The target is a DUF5753 domain-containing protein from Dactylosporangium, or possibly one domain of it: MRNFYESPELVVTMDHFVILRPAHVQYRLDFLEGVYVLQHPRSGRTRPAQEIRAQYGVHDVRLFHTSDRQTFGQVRRALIRALEWRAHYATSAEA

The starting binder is a nanobody of 115 residues: EVQLVESGGGLVQTGDSLRLSCAASGSIPSSTYMAWFRQAPGKQRELVARVLSDGSTKYADFAKVRFTISRDTAKQTVYLQMSSLRPEDTAVYYCAVNIRFFMYWGQGTQVTVSS

Computed backbone of the complex, before any changes:
Amino acid sequence: MRNFYESPELVVTMDHFVILRPAHVQYRLDFLEGVYVLQHPRSGRTRPAQEIRAQYGVHDVRLFHTSDRQTFGQVRRALIRALEWRAHYATSAEA
Amino acid sequence: EVQLVESGGGLVQTGDSLRLSCAASGSIPSSTYMAWFRQAPGKQRELVARVLSDGSTKYADFAKVRFTISRDTAKQTVYLQMSSLRPEDTAVYYCAVNIRFFMYWGQGTQVTVSS
Repeated sequence: MRNFYESPELVVTMDHFVILRPAHVQYRLDFLEGVYVLQHPRSGRTRPAQEIRAQYGVHDVRLFHTSDRQTFGQVRRALIRALEWRAHYATSAEA
Repeated sequence: EVQLVESGGGLVQTGDSLRLSCAASGSIPSSTYMAWFRQAPGKQRELVARVLSDGSTKYADFAKVRFTISRDTAKQTVYLQMSSLRPEDTAVYYCAVNIRFFMYWGQGTQVTVSS
């Protein structure tokens, strides 16, 4: 049970970015490219929402979004760690 | 820190050609890829073409025949040669560079194709 992030809505594993709510969607990390952040315009007095997006095949997909800055940072960092882990250890195992 | 500057967009007629250019400022690791995306009004941003550091290319289906991506690694510049333009190619075209796992974007250049 070594996941980079776990919540009722989302799990980041060594191999997958798994959305649990509102519907189960699973993205293989080795198919993710071009991860980026999109910040929404401010609306009223609430914090603007932020999205994590990526290229998955030929599609630009939204992996995650929230207006909760701490949760956004945690998920983003977890995704980065998972991607870096795969790149380093996958290369080492092939040697 | 990486800045991308697109040029070459504009208003053209159906059947015309355009060449888009994008120069990256700053240091780019050798393992990056560069790409062109586009976003038409009311649509999601979509890949047009990408070129990897080894020179290999990939194209969206709509672009395979009419568009050519190329790269000048020494100048850190990517080009998109668009031929036989159609009104449905009207969009903002974005240059992008993927560094490590992250995509960095230019401001976009408008391409408008009139009937």

The site on the target combines strand residues, including E33, G34, V35, Y36 and Q55, with helical residues such as I80, L83, E84 and A87. The binder's CDR3 loop pairs with the backbone of V35 and reaches the helical surface. Its CDR1 and CDR2 loops meet E33, while its framework rests against Y36 and Q55.

Numbering runs sequentially along each chain and follows no antibody scheme. All structures and binding effects here are computed, not measured.

## Round 1: M103A

Problem: Binder M103, in CDR3, lies against target G34 and Y36 and shares a backbone hydrogen bond with V35. With M to A at position 103, is binding tightened or loosened?

Solution: Tightened, the prediction says, and the replacement is kept. Alanine preserves those contacts. Binder Y33 gains a hydrogen bond to target Q55, binder R45 meets target D60, and binder L47 pairs backbones with target V58. The smaller side chain may let the nanobody settle closer.

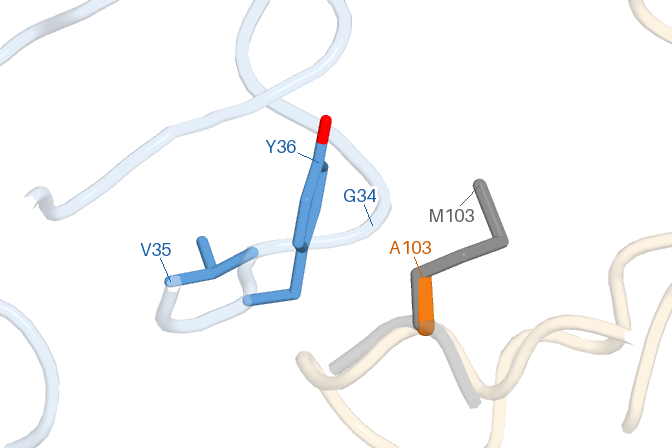
M to A at position 103 beside target G34, V35 and Y36, with the old side chain gray, the new one orange and target residues blue. Throughout, dashed lines are the polar contacts of just the one model drawn; the text counts only contacts that most of the models share.

## Round 2: F102Y

Problem: Binder F102, in CDR3, rests on target I80. If we introduce F to Y at position 102, does binding go down?

Solution: Yes, predicted binding drops sharply, so phenylalanine stays. No reliable bound arrangement emerges, which leaves the cost of one added hydroxyl unexplained.

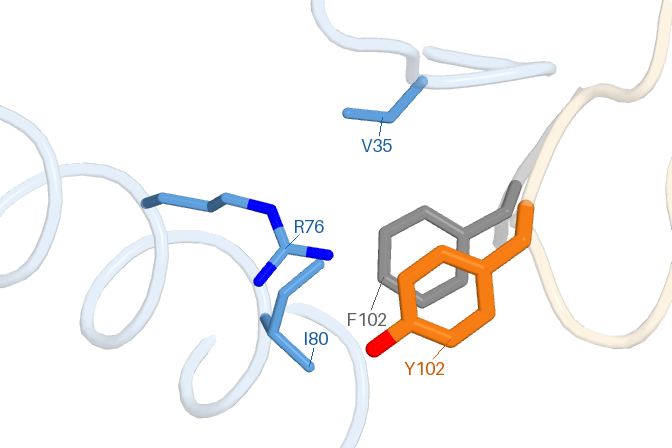
F to Y at position 102, overlaid on the earlier pose, with target V35, R76 and I80.

## Round 3: S30G and Y33K

Problem: In the binder's CDR1, S30 has no lasting target contact, while Y33 leans on target E33 and hydrogen-bonds to it and Q55. If S to G at position 30 and Y to K at position 33 were made together, would binding suffer?

Solution: No, predicted binding would improve greatly, and both replacements carry forward. G30 still has no steady partner, but the positive K33 forms a salt bridge with negative target E33. That pairing is a plausible cause, though this round cannot separate the two replacements.

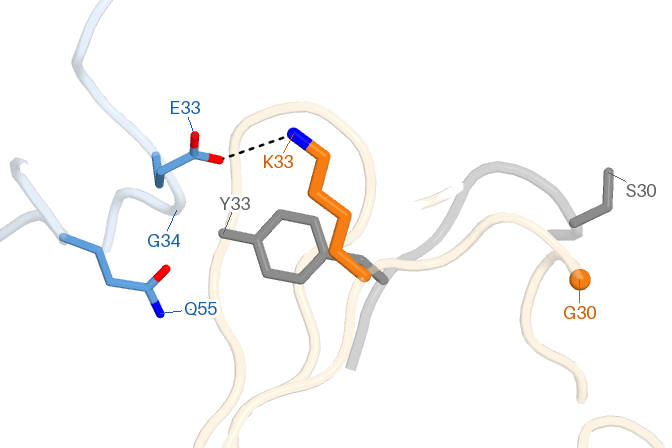
S to G at position 30 and Y to K at position 33, with target E33, G34 and Q55.

## Round 4: A103Q

Problem: Binder A103 now touches target G34 and bonds to the V35 backbone. Is A to Q at position 103 worth synthesizing for tighter binding?

Solution: No, it is predicted to bind far worse, and alanine stays. The variant cannot be placed with confidence. Glutamine may crowd the paired backbones with a polar group.

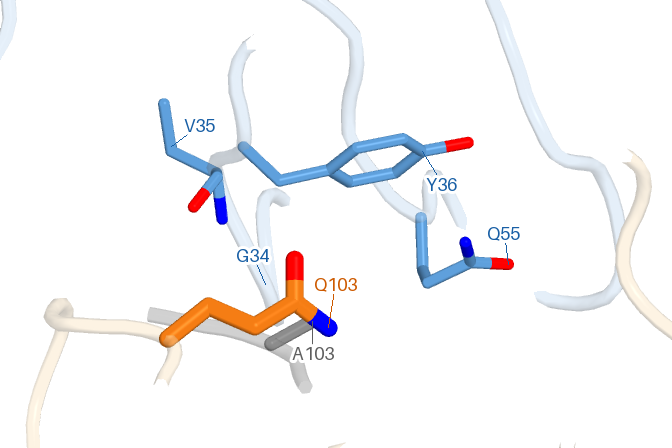
A to Q at position 103, with target G34, V35, Y36 and Q55.

## Round 5: R50N

Problem: Binder R50, in CDR2, lies against target E33 and hydrogen-bonds to Q55. With R to N at position 50, is binding tightened or loosened?

Solution: Loosened, according to the prediction, so arginine remains. N50 has no steady target contact, and binder F101 loses touch with target A87. Asparagine is probably too short, and it lacks the charge that suits E33.

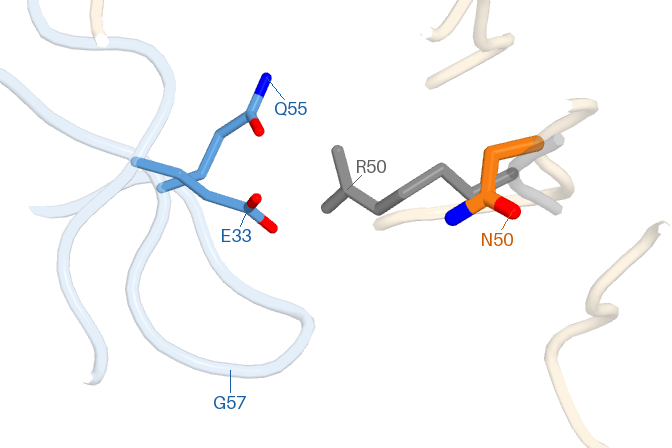
R to N at position 50, with target E33, Q55 and G57.

## Round 6: F102Y

Problem: Binder F102 still rests on target I80, but the best design so far now carries G30 and K33. If we introduce F to Y at position 102 here, does binding go down?

Solution: No, predicted binding goes up, and tyrosine is kept. It touches I80 as phenylalanine does, so the contacts do not explain the gain. The contrast with round 2 suggests that a replacement's effect depends on the rest of the binder.

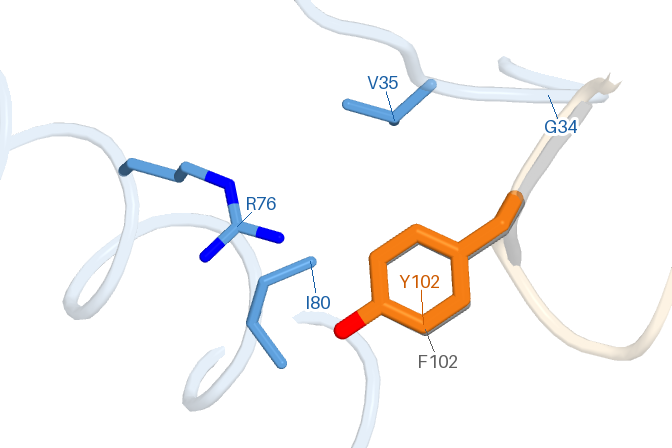
F to Y at position 102, with target G34, V35, R76 and I80.

## Round 7: R50P

Problem: Binder R50 contacts target E33 and Q55. If R to P at position 50 were made, would binding suffer?

Solution: Yes, modelled binding would suffer badly, so R50 stays. Proline holds neither contact, and binder Q44 and N98 lose their hydrogen bonds to the target backbone at D60 and E33, respectively. Besides removing a charge, proline may distort the binder's own strand.

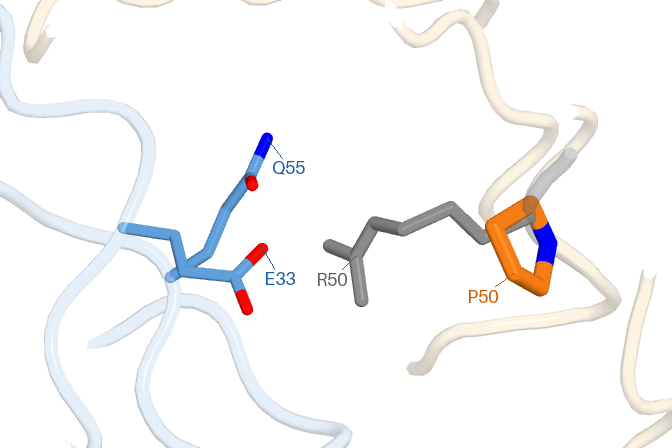
R to P at position 50, with target E33 and Q55.

## Round 8: Y102E

Problem: Binder Y102 sits against target I80. Is Y to E at position 102 worth making if the goal is tighter binding?

Solution: No, it is expected to bind worse, and it is set aside. Glutamate trades the I80 contact for a salt bridge with target R76, while binder N98 loses its bond to the target E33 backbone. The new charge pair apparently fails to repay those losses.

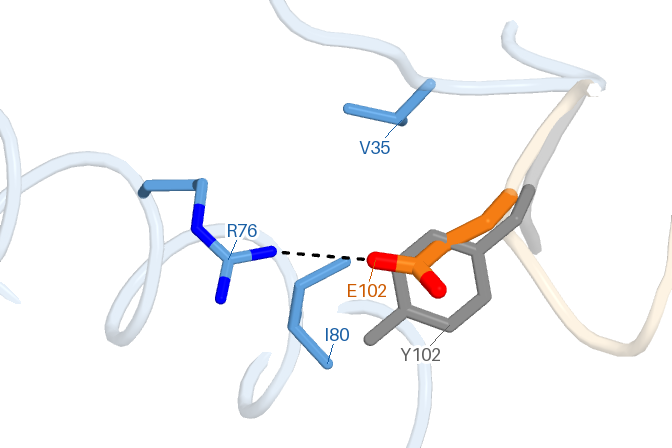
Y to E at position 102, with target V35, R76 and I80.

## Round 9: A103V

Problem: Binder A103 meets target G34 and the V35 backbone. Does A to V at position 103 tighten or loosen binding?

Solution: It greatly loosens predicted binding, so alanine remains. No dependable complex emerges. Valine branches right beside the backbone, so it may be harder to accommodate than the flexible methionine of the starting design.

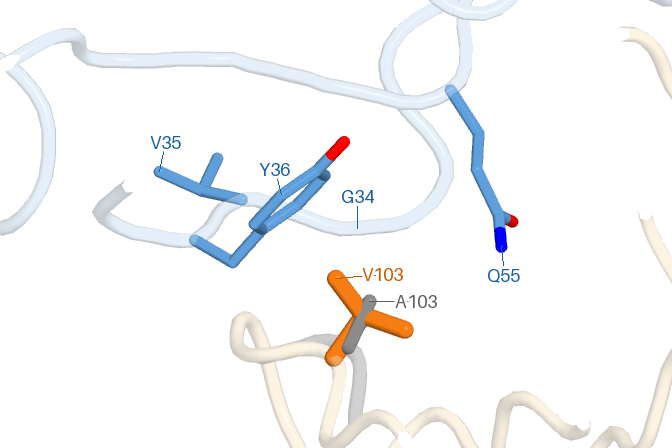
A to V at position 103, with target G34, V35, Y36 and Q55.

## Round 10: A103Y

Problem: Binder A103, with only a methyl side chain, lies against target G34 and bonds to V35. If we introduce A to Y at position 103, does binding go down?

Solution: Yes, computed binding drops steeply, and the replacement is discarded. The binder's placement becomes uncertain, probably because a rigid ring finds no room beside the target strand.

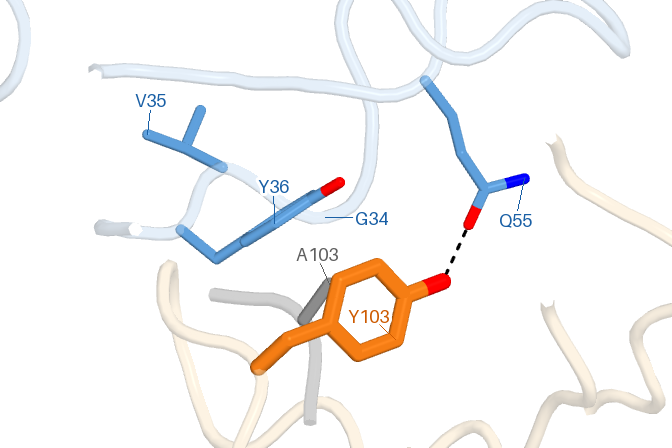
A to Y at position 103, with target G34, V35, Y36 and Q55.

## Round 11: K33H

Problem: Binder K33 forms a salt bridge with target E33. If K to H at position 33 were made, would binding suffer?

Solution: Yes, predicted binding would suffer, so lysine stays. Histidine, shorter and mostly uncharged, makes no lasting target contact. With G30 unchanged, this supports a contribution from lysine itself.

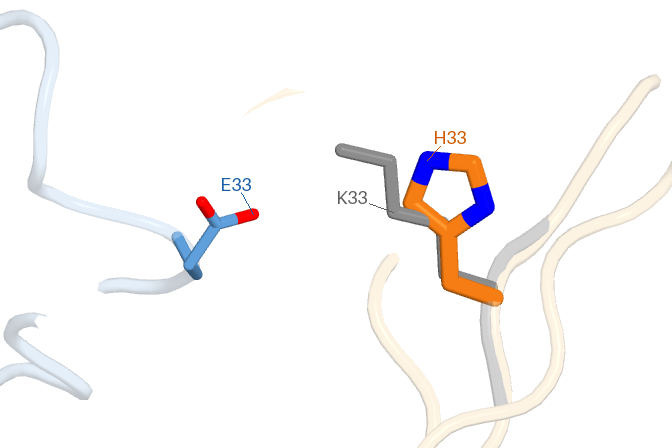
K to H at position 33, with target E33.

## Round 12: A96I

Problem: Binder A96, at the base of CDR3, only grazes target Q55. Is A to I at position 96 worth synthesizing for tighter binding?

Solution: No, it is predicted to bind worse, and alanine remains. Isoleucine also just brushes Q55, but other contacts shift. Binder R45 and A103 gain contacts with target Y36, and binder R50 swaps its packing against target E33 for a salt bridge. Binder Q44 and N98 lose their hydrogen bonds to the target backbone, which may outweigh the gains.

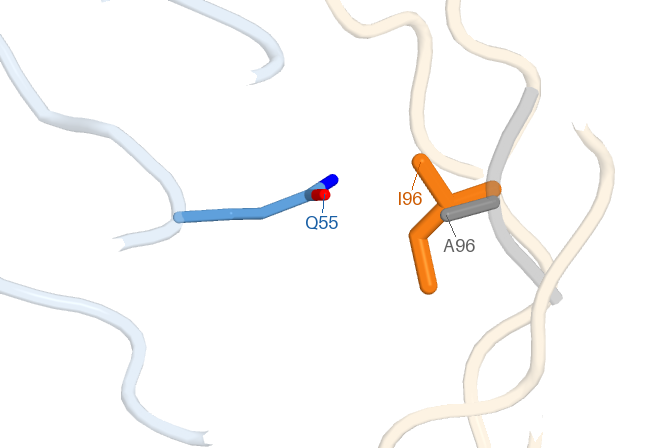
A to I at position 96, with target Q55.

## Round 13: Y102V

Problem: Binder Y102 leans on target I80. With Y to V at position 102, is binding tightened or loosened?

Solution: Loosened, going by the prediction, so tyrosine stays. Valine gives up I80 and only skims target G34 and V35. Either its shorter reach or its branched shape could be responsible.

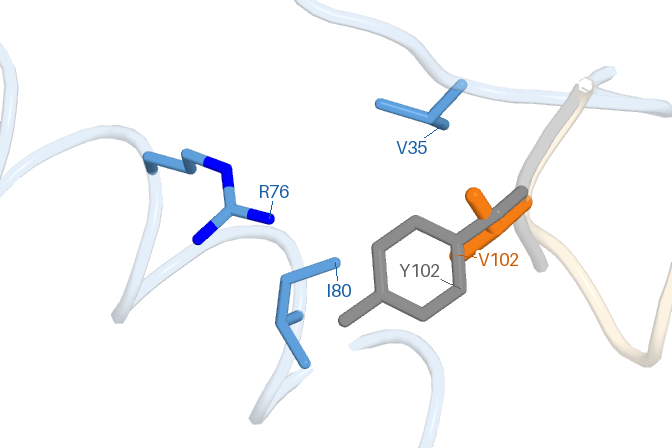
Y to V at position 102, with target V35, R76 and I80.

## Round 14: Y102A

Problem: Again binder Y102 starts against target I80. If we introduce Y to A at position 102, does binding go down?

Solution: No, predicted binding holds about steady, and the best design so far keeps tyrosine. Like valine, alanine leaves I80 and only brushes target G34 and V35. Losing I80 therefore seems insufficient to explain round 13, and valine's branching becomes the likelier cause.

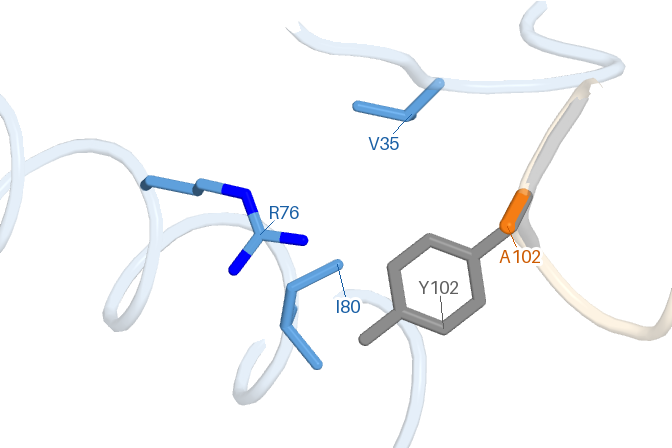
Y to A at position 102, with target V35, R76 and I80.

## Round 15: A103P

Problem: Binder A103 touches target G34 and pairs backbones with V35. If A to P at position 103 were made, would binding suffer?

Solution: Yes, predicted binding would suffer severely, so alanine is retained. No trustworthy bound structure results. Proline lacks a backbone NH and restricts the chain's shape, either of which could disrupt the pairing with V35.

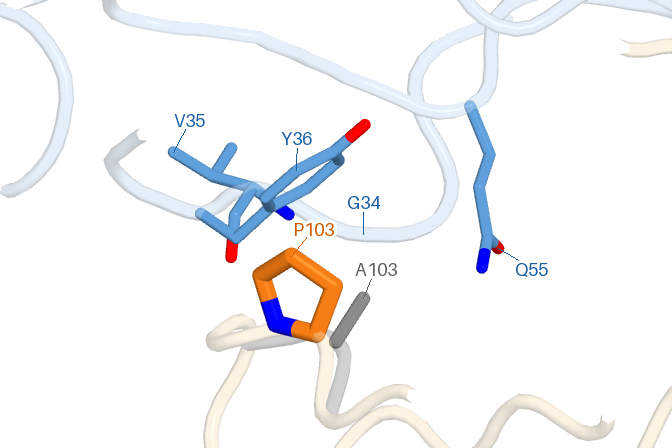
A to P at position 103, overlaid on the earlier pose, with target G34, V35, Y36 and Q55.

## Round 16: N98L

Problem: Binder N98, in CDR3, hydrogen-bonds to target Q55 and the E33 backbone. Is N to L at position 98 worth making for tighter binding?

Solution: No, it is expected to bind far worse, and asparagine stays. The variant finds no convincing position on the target. Leucine is similar in size but its side chain cannot hydrogen-bond, suggesting that this spot needs polar chemistry.

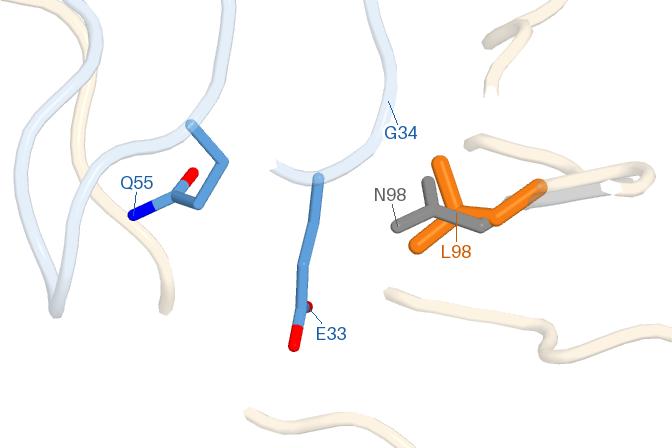
N to L at position 98, with target E33, G34 and Q55.

## Round 17: F101V

Problem: Binder F101, in CDR3, pairs backbones with target V35 and nestles against L83, E84 and A87. With F to V at position 101, is binding tightened or loosened?

Solution: Seemingly neither, in the prediction, so phenylalanine remains. Valine keeps the backbone bond and touches target I80 and L83. A smaller hydrophobic group can apparently use this helical surface about as well.

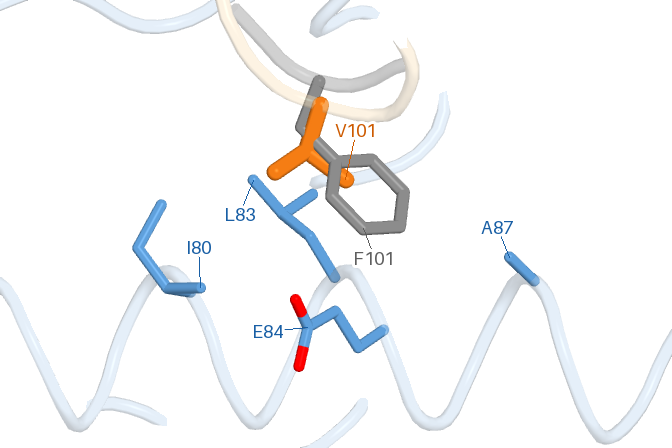
F to V at position 101, with target I80, L83, E84 and A87.

## Round 18: F101N

Problem: Binder F101 bonds to target V35 and covers L83, E84 and A87. If we introduce F to N at position 101, does binding go down?

Solution: Yes, modelled binding drops, and phenylalanine stays. Asparagine retains the backbone bond but rests only on L83. Binder R45 gains a hydrogen bond to target Y36, while binder R50 loses its packing against target E33. Since valine is tolerated, polarity is a likelier problem than size.

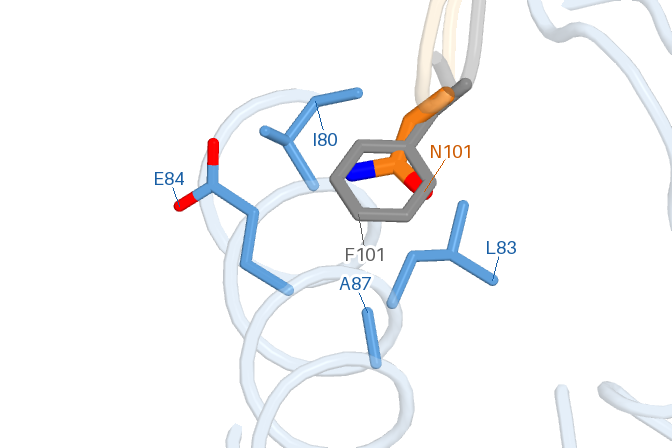
F to N at position 101, with target I80, L83, E84 and A87.

## What the target wants

The best design overall carries G30, K33, Y102 and A103. It is predicted to bind far better than the starting nanobody, and its interface is modelled with confidence.

Its sequence is: EVQLVESGGGLVQTGDSLRLSCAASGSIPGSTKMAWFRQAPGKQRELVARVLSDGSTKYADFAKVRFTISRDTAKQTVYLQMSSLRPEDTAVYYCAVNIRFYAYWGQGTQVTVSS

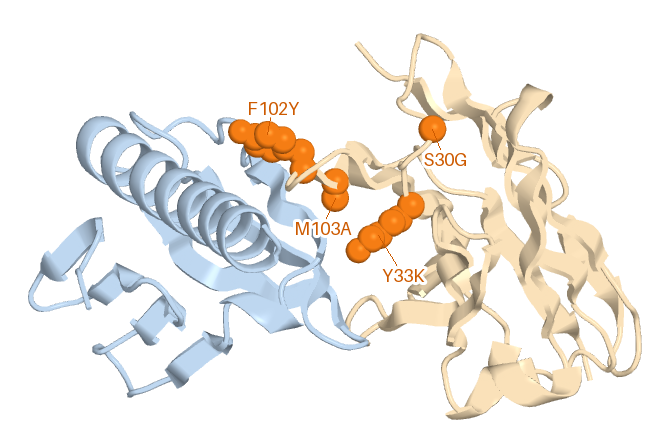
The whole final complex, with the target pale blue, the binder pale orange and side chains that differ from the start as orange spheres.

The predictions favor a CDR3 that pairs with the target V35 backbone through positions 101 and 103. Alanine does best at 103, beside target G34, and a hydrophobic residue such as phenylalanine or valine suits 101. Position 102 takes tyrosine or alanine, although tyrosine is favored only once G30 and K33 are present.

Around target E33 and Q55, they favor long, positive side chains at binder positions 33 and 50, and a hydrogen-bonding asparagine at 98. Binder framework residues F37, Q44, R45, L47 and W105 complete the modelled interface, though no round tests them directly.

The predictions argue against bulk, branching or proline at 103, asparagine at 101, glutamate or valine at 102, leucine at 98, isoleucine at 96, and giving up the charge at 33 or 50. They also caution against gaining a salt bridge at the cost of hydrogen bonds to the target's backbone.